The starting design is an antibody Fv modelled against a bacterial type-4 uracil-DNA glycosylase, a repair enzyme that removes uracil from DNA. All structures and binding changes here are computed rather than measured.

Starting design: VH: EVKLHQSGAELVNPGASVKISCKAPGYNLFPQPFEWVKQRPGHGLEWIGEIKPLSGKTNYNEKFKDKATFTADTSSNTAYMQLSSLTSDDSAVYYCAKKSFFYWGQGTTVTVSS VL: DIELTQSPSSMYASLGERVTITCKASQDIEDTLNWFQQKPGKSPKTLIYHTDLLLDGVPSRFSGSGSGQDYSLIISSLEFEDMGIYYCLQILEFPLTFGGGTKLELK

Target: MNAETHNMLNHKNTTKNQQAKLESLYKDYEQCSRCPLAQQGRKHIVFGQGNPQASLMFIGEAPGRDEDIHGIPFIGRAGQLLTKIIQAMNLTREQVYISNVVKCRPPNNRTPLPDERETCKKMLFAEIDIIQPKVICLLGATATQALLGNDMKISPTRGAFFTFRTILTMPTYHPAYLLRNPQAKKIVWEDMKKIMNVLGLSLPVKSGN

Folding the sequences together gives this model.
């Protein structure tokens, strides 16, 4: 049974219940000031988006300029590339779940500081507990370290499956890295094919890889 | 596909009120504000304001602050705009939008009889 | 309030022609400009956000450019289905404001 068929089975009231839990979670954080980023120029807290019962969840680092302005995760140039990757997997953004370790844009797009990551990670873990995806795809070093440990390095770990709270979890390169290093797109596509295999998805006949 | 669904056309008397609904599909659009836009024939598009559904926080265009009132019902993923003290200038098509205007409703025509 | 001035207010163009529509802001809007198309009897449809990012499903003949106060929507080769009214919108600060529109008609 593939991920689409599973979602179509409409497991009782689980979609409605998980939607309500996400609503409650986000309501608690809508004016969050738990870490210093609240006072450093954010325009929006950028919550995760997608199917509350998604089998596949993508987790990145933090909102950039476009995400902060629009209040939507992964919609700048790197986000458009992520959308193309999702589409190449025969999925839509609405069928997956997309989030970040940190929900507030760091000034000048700097990497989030350790205390910022640890504070905001609690919201991320609550998202994961509500959604319970079959696979988590970690986009870049910050997301990899947040879930798998601070000593995890992206290059030697990408493309291998790990476990986070019994969930299959795969690091891969962040789409922003792919914009600077297009040669790595083929590598990321190989990682996505492994995820598709675990999810029971058919490979596209004429993909851009 | 994600589409917003608005309530139907309204024909109303001057001085009356009307309440327009806008239902968003479930989980995908929930955190983003509902935006409201007015379009009179020959007058283009005007932003009326927005409501954040989780907190109920509103931002009104000052031009409409005494005309429009926003509410939201999170349990039904529905936002409402009430227009009060209607005049012929309020005859227009009213749109809702979400996700930074990436998704629009079909529009609700309000006609204020003269 | 930030005023957006679109030019031209209306125009005629032939199929296959390159069309340029401009939107001038009364102040620097930091690239926070969206473009919409509205066909007769329909709701607006978003084409471009943040100056030059094409919304998924929008034909590649559409593009956007600009910075500061000066922005453009470009249709590289006009098609029959592109007729309608085009609007710009700034989202930098409240109140959000639309341009006056540009009506594009077939010559």
């Amino acid at each position: 049974m593939n991920a689409e068929t599973h979602n179509m089975l409409n497991h009782k009231n689980t979609t409605k219940n998980q939607q309500a839990k996400l609503e409650s979670l986000y309501k608690d954080y809508e004016q969050c000031s738990r870490c210093p980023l609240a006072q450093q120029g954010r325009k929006h807290i950028v919550f995760g988006q997608g199917n509350p019962q998604a089998s596949l969840m993508f987790i990145g680092e933090a909102p950039g300029r476009d995400e902060d302005i629009h209040g939507i995760p992964f919609i700048g140039r790197a986000g458009q590339l992520l959308t193309k990757i999702i589409q190449a997997m025969n999925l839509t953004r609405e069928q997956v779940y997309i989030s970040n370790v940190v929900k507030c844009r760091p000034p000048n797009n700097r990497t989030p500081l350790p205390d910022e990551r640890e504070t905001c990670k609690k919201m991320l873990f609550a998202e994961i507990d509500i959604i319970q995806p079959k696979v988590i795809c970690l986009l870049g070093a910050t997301a990899t370290q947040a879930l798998l440990g601070n000593d995890m390095k992206i290059s030697p770990t990408r493309g291998a499956f790990f476990t986070f709270r019994t969930i299959l979890t795969m690091p891969t390169y962040h789409p922003a890295y792919l914009l600077r290093n297009p040669q790595a797109k083929k590598i990321v596509w190989e990682d996505m094919k492994k995820i598709m295999n675990v999810l029971g998805l058919s490979l596209p006949v004429k993909s851009g890889n | 596909e994600v589409k917003l669904h608005q309530s139907g056309a309204e024909l109303v008397n001057p001085g009356a009120s009307v309440k327009i609904s806008c239902k968003a599909p479930g989980y995908n659009l929930f955190p983003q504000p509902f935006e409201w836009v007015k379009q009179r024939p020959g007058h283009g598009l005007e932003w009326i304001g927005e409501i954040k559904p989780l907190s109920g926080k509103t931002n009104y265009n000052e031009k409409f602050k005494d005309k429009a009132t926003f509410t939201a019902d999170t349990s039904s993923n529905t936002a409402y705009m009430q227009l009060s003290s209607l005049t012929s200038d309020d005859s227009a098509v009213y749109y809702c939008a979400k996700k930074s205007f990436f998704y629009w409703g079909q529009g609700t025509t309000v006609t204020v009889s003269s | 309030d930030i005023e957006l001035t679109q030019s031209p207010s209306s125009m005629y163009a032939s199929l296959g022609e390159r069309v340029t529509i401009t939107c001038k802001a009364s102040q620097d809007i930091e690239d926070t400009l969206n473009w919409f198309q509205q066909k007769p009897g329909k709701s607006p449809k978003t084409l471009i956000y943040h100056t030059d990012l094409l919304l998924d499903g929008v034909p590649s003949r559409f593009s956007g450019s600009g910075s500061g106060q000066d922005y453009s929507l470009i249709i590289s080769s006009l098609e029959f289905e592109d007729m309608g009214i085009y609007y710009c919108l700034q989202i930098l600060e409240f109140p959000l404001t639309f341009g006056g529109g540009t009506k594009l008609e077939l010559k």

Numbering runs sequentially along each chain, not by an antibody scheme. Heavy-chain CDR-H1 and CDR-H2 lie against the target helix bearing Glu23, Tyr26 and Glu30. Heavy-chain Ser100, light-chain Tyr49 and light-chain Ile91 surround target His70, while light-chain CDR-L2 reaches target Asp66, Arg77 and Gln80.

What does heavy-chain Pro31→Asn + Lys99→Tyr do to this design? Predicted binding is improved, and the variant becomes the running best. In CDR-H1, Pro31 only grazes target Phe47, whereas Asn31 rests against target Tyr26 and hydrogen-bonds to the Gly48 backbone, using a donor that proline lacks. In CDR-H3, Tyr99 trades lysine's hydrogen bond to target Gln49 for packing and stays against Ile72. Either substitution could account for the gain.

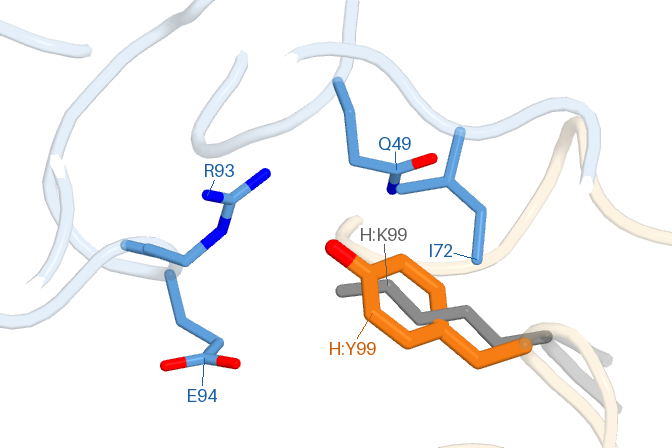
Heavy-chain Lys99→Tyr beside target Gln49, Ile72, Arg93 and Glu94, with the old side chain gray, the new one orange and target residues blue. Each close-up shows one of several predicted models, with close polar atoms joined by dashes; the text follows the consensus of the predictions, so the two can differ.

How does heavy-chain Lys52→Arg + light-chain Thr32→Ser + light-chain Tyr49→Asn fare? It is predicted to be severely damaging. The variant cannot be placed reliably, so its contacts are unknown. In the running best, Lys52 brushes target Glu30 and Thr32 leans on Ile69. Tyr49, a framework residue, covers target His70 and Ile75 and hydrogen-bonds to Gln80 and the Ile75 backbone. Losing that ring is a plausible but unproven cause.

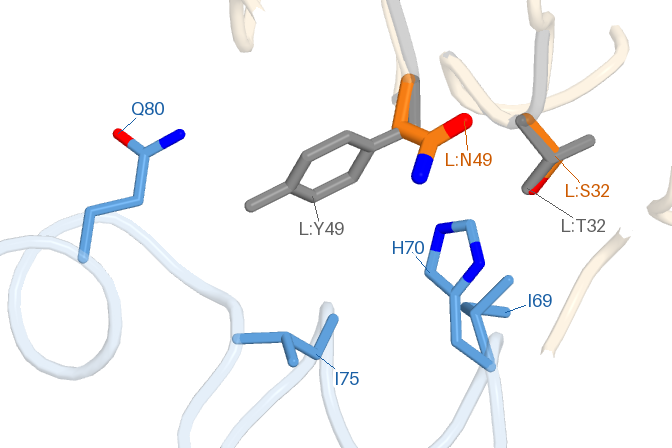
Light-chain Tyr49→Asn + Thr32→Ser, laid onto the earlier design's pose, with target Ile69, His70, Ile75 and Gln80.

What follows from heavy-chain Phe30→Tyr + heavy-chain Tyr99→Arg + light-chain His50→Lys? Predicted binding is greatly reduced, again with no dependable pose. The substitutions add a hydroxyl where Phe30 meets target Leu22, Glu23 and Tyr26, put a charge where Tyr99 meets Ile72, and replace a ring that hydrogen-bonds to Asp66. Their effects cannot be separated.

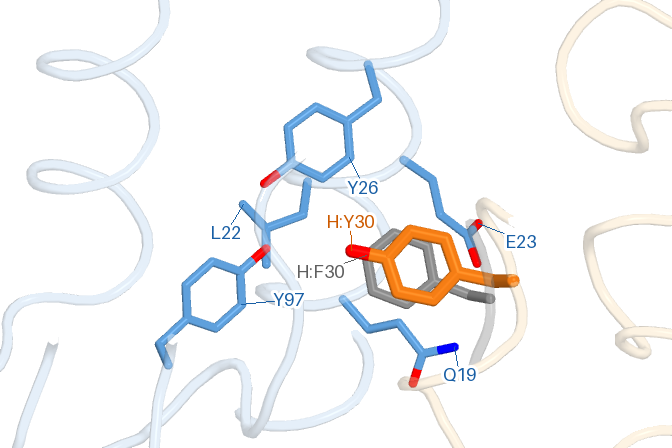
Heavy-chain Phe30→Tyr among target Gln19, Leu22, Glu23, Tyr26 and Tyr97.

What about light-chain His50→Asn alone? It is expected to enhance affinity and joins the running best. In CDR-L2, His50 lies against target Arg65 and Asp66 and hydrogen-bonds to the latter. Asn50 keeps a bond to Asp66 and also touches and hydrogen-bonds to target His70. The compact amide seems well suited to bridging these two polar side chains.

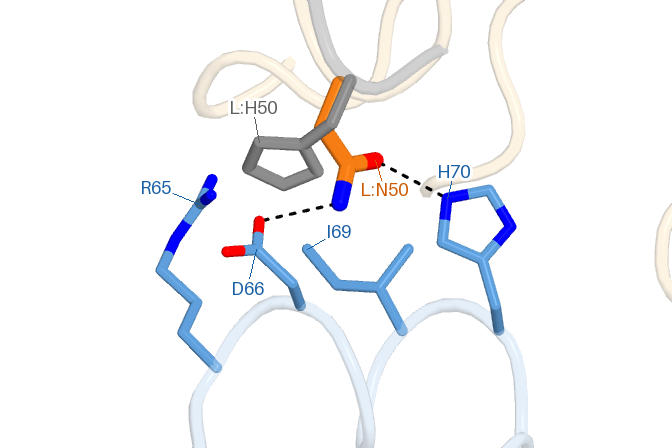
Light-chain His50→Asn with target Arg65, Asp66, Ile69 and His70.

How does heavy-chain Tyr27→Lys compare? Predicted binding is essentially unchanged, so the running best stands. In CDR-H1, Tyr27 now only skims target Gln19 and Glu94. Lys27 settles against Gln19, and heavy-chain Asn28 reaches Glu94, but these contacts appear to add little.

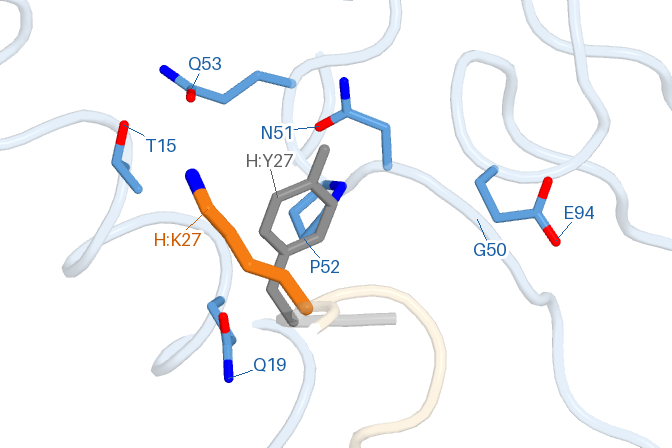
Heavy-chain Tyr27→Lys near target Gln19, Gly50, Pro52 and Glu94.

What is the effect of heavy-chain Ser100→His + light-chain Leu53→Tyr + light-chain Leu54→Gln? The variant is expected to reduce affinity sharply. His100 still hydrogen-bonds to target His70, Gln54 keeps the backbone bond to Gln80, and Tyr53 adds a bond to Asp66 and broader packing. However, heavy-chain Asn31 loses its bonds to target Gly48 and Gln49, and light-chain Tyr49 its bond to Gln80. Bulkier side chains may gain contacts locally while unsettling the fit elsewhere.

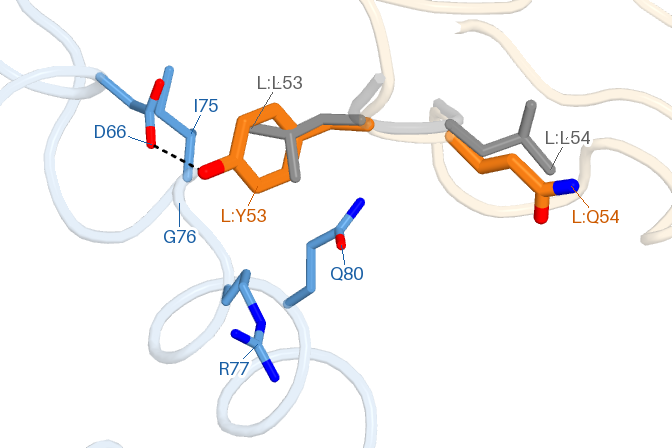
Light-chain Leu53→Tyr + Leu54→Gln beside target Asp66, Gly76, Arg77 and Gln80.

Where does heavy-chain Asn28→Phe + light-chain Glu30→Asp lead? It is predicted to be tolerated, without displacing the running best. Phe28 retains contact with target Gly50 and extends to Glu94. Asp30 keeps its backbone bond to target Arg65 and adds a salt bridge. These additions look favorable, so the contacts do not explain the lack of gain.

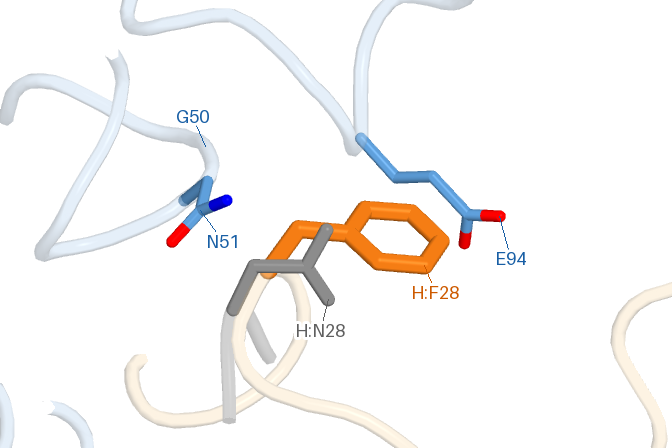
Heavy-chain Asn28→Phe with target Gly50, Asn51 and Glu94.

What happens with heavy-chain Asn28→Arg + light-chain Asn50→His? Predicted binding is reduced. Arg28 touches target Glu94 in place of Gly50. The restored histidine packs against target Arg65, Asp66 and Ile69 but gives up the link to His70. This agrees with the earlier preference for asparagine here, although Arg28 may contribute.

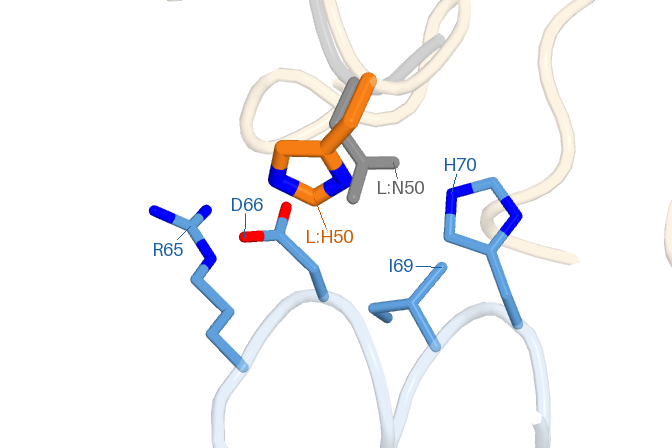
Light-chain Asn50→His with target Arg65, Asp66, Ile69 and His70.

How does the interface respond to heavy-chain Ser55→Thr + Tyr99→Arg + Ser100→Asp? The combination is predicted to be highly damaging. Thr55 still touches target Glu30 but lacks serine's hydrogen bonds to it. Arg99 stays on target Ile72 while bringing positive charge close to Arg93. Asp100 keeps the bond to target His70, yet light-chain Tyr49 loses its packing there. Lost bonds, repulsion and disturbed packing could each play a part.

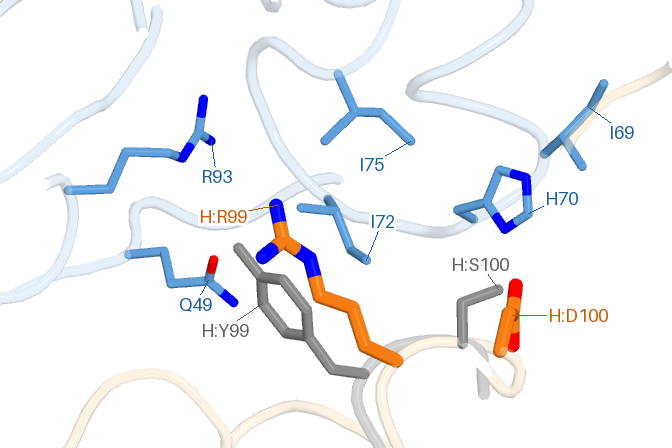
Heavy-chain Tyr99→Arg + Ser100→Asp near target Gln49, His70, Ile72 and Arg93.

What does heavy-chain Phe102→Leu do by itself? Predicted binding is greatly reduced. Phe102, in CDR-H3, hardly meets target His70, and leucine actually makes firmer contact. Yet heavy-chain Ser100 loses its hydrogen bond to His70, and heavy-chain Asn31 its bonds to target Gly48 and Gln49. The phenyl ring may therefore support the geometry that other contacts depend on.

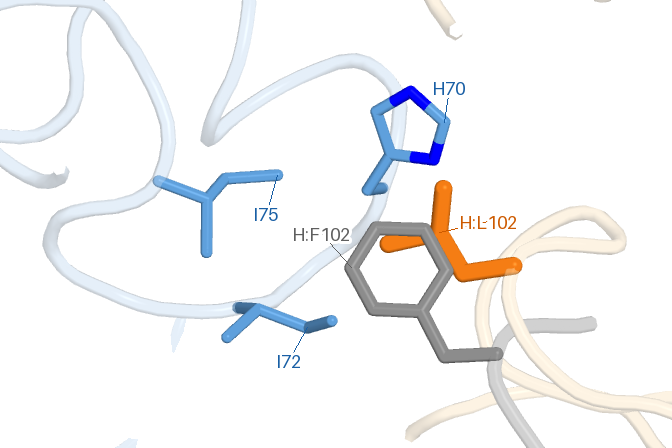
Heavy-chain Phe102→Leu beside target His70, Ile72 and Ile75.

How does heavy-chain Tyr27→Ile + Lys57→Asn turn out? It is predicted to be tolerated, and the running best stays. Ile27 finds contact with target Pro52, while Asn57 in CDR-H2 only grazes Gln31, as lysine does. Neither original side chain is closely engaged, which probably leaves little to lose.

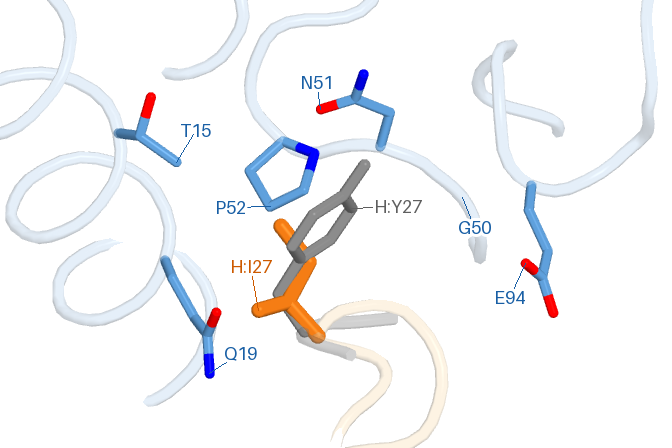
Heavy-chain Tyr27→Ile near target Gln19, Gly50, Pro52 and Glu94.

What comes of heavy-chain Leu29→Phe + Ser55→Asp + Ser100→Asp? This variant is expected to reduce affinity. Phe29 loses leucine's faint contact with target Gln49. Asp55 places a negative charge beside target Glu30, where serine forms hydrogen bonds, so repulsion is a likely factor. Asp100 again bonds to target His70 while light-chain Tyr49 loses its packing on that residue.

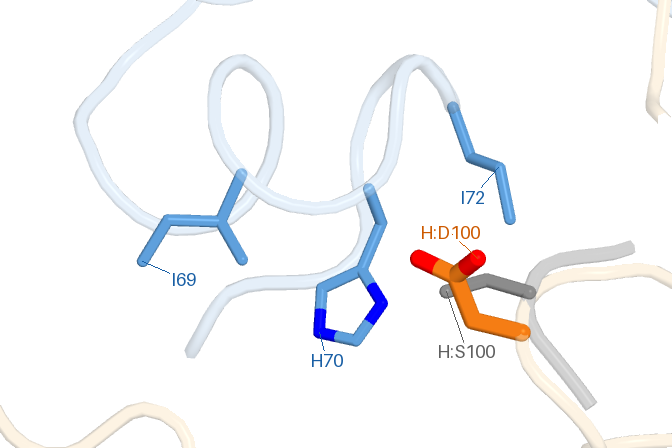
Heavy-chain Ser100→Asp with target Ile69, His70 and Ile72.

And heavy-chain Ser100→Gln on its own? It is predicted to be severely damaging. Glutamine still touches target His70 but hydrogen-bonds to the Ile69 backbone instead, and light-chain Ile91 loses contact with His70. This isolated substitution suggests that being polar is not enough: serine's short reach appears to suit this crowded spot.

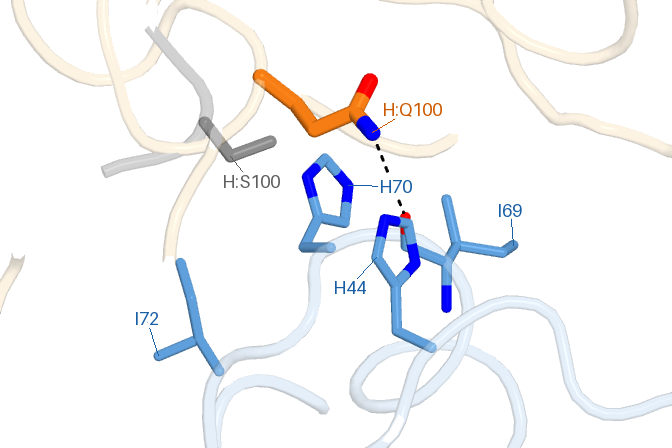
Heavy-chain Ser100→Gln among target His44, Ile69, His70 and Ile72.

What results from heavy-chain Ser100→Thr + light-chain Tyr49→Asn + light-chain Ile91→Asn? Predicted binding is drastically reduced, and no trustworthy pose emerges. All three original residues touch target His70, with Tyr49 also covering Ile75 and Ile91 covering Ile69. Small amides probably cannot replace that nonpolar packing, and threonine's extra methyl may matter too.

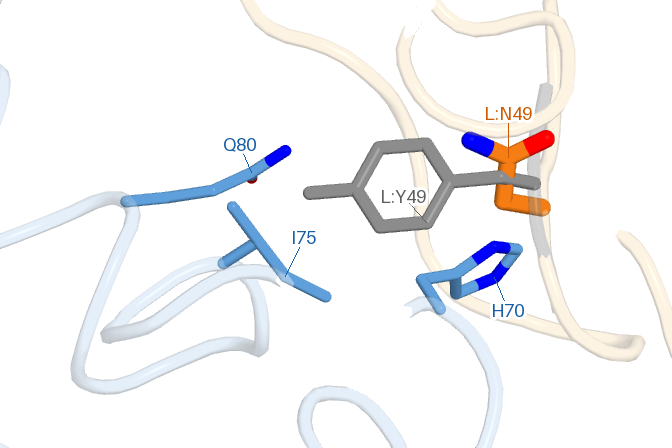
Light-chain Tyr49→Asn with target His70, Ile75 and Gln80.

How does heavy-chain Tyr27→Lys + heavy-chain Lys57→Arg + light-chain Leu55→Ala perform? It is predicted to be advantageous and becomes the running best. Whereas Lys57 only brushes target Gln31, Arg57 lies against it, hydrogen-bonds to it and forms a salt bridge with Glu30. Lys27 scarcely reaches target Gln19 and makes little difference when tried alone. Neither Leu55 nor Ala55 holds a steady target contact. Arginine's broad guanidinium group is the likeliest source of the gain, though no variant isolates it.

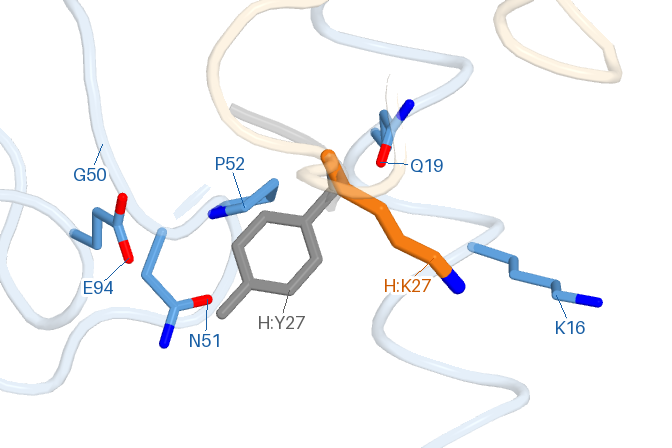
Heavy-chain Tyr27→Lys near target Lys16, Gln19, Pro52 and Glu94.

This variant is the overall best, with a confidently modelled interface and predicted binding far better than the starting design's. It carries heavy-chain Tyr27→Lys + Pro31→Asn + Lys57→Arg + Lys99→Tyr and light-chain His50→Asn + Leu55→Ala.

Final design: VH: EVKLHQSGAELVNPGASVKISCKAPGKNLFNQPFEWVKQRPGHGLEWIGEIKPLSGRTNYNEKFKDKATFTADTSSNTAYMQLSSLTSDDSAVYYCAKYSFFYWGQGTTVTVSS VL: DIELTQSPSSMYASLGERVTITCKASQDIEDTLNWFQQKPGKSPKTLIYNTDLLADGVPSRFSGSGSGQDYSLIISSLEFEDMGIYYCLQILEFPLTFGGGTKLELK

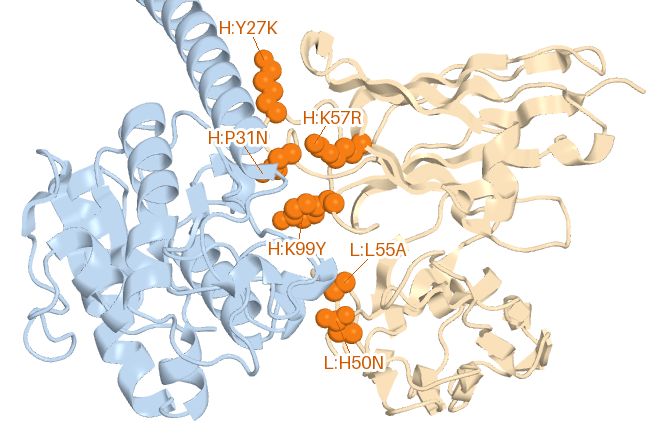
The whole final complex, with the target pale blue, the binder pale orange and side chains that differ from the start as orange spheres.

Against this target, the predictions favor a close fit around its His70: short hydrogen-bonding side chains at heavy-chain Ser100 and light-chain Asn50, an aromatic ring at light-chain Tyr49, and nonpolar packing from light-chain Ile91. Heavy-chain Phe102 is preferred to leucine despite its slight direct contact.

Elsewhere, the favored design sets heavy-chain Phe30 against the target helix around Glu23 and heavy-chain Tyr99 on target Ile72, with the amide of heavy-chain Asn31 bonding to target Gly48 and Gln49. Target Glu30 is met by a small hydroxyl at heavy-chain Ser55 and a positive charge at heavy-chain Arg57. Heavy-chain position 27 accepts varied side chains.

The predictions disfavor lengthening heavy-chain Ser100. On the less certain evidence of combined substitutions, they also disfavor removing the light-chain Tyr49 ring, placing negative charge beside target Glu30 or positive charge beside target Arg93, and adding bulk that costs hydrogen bonds elsewhere.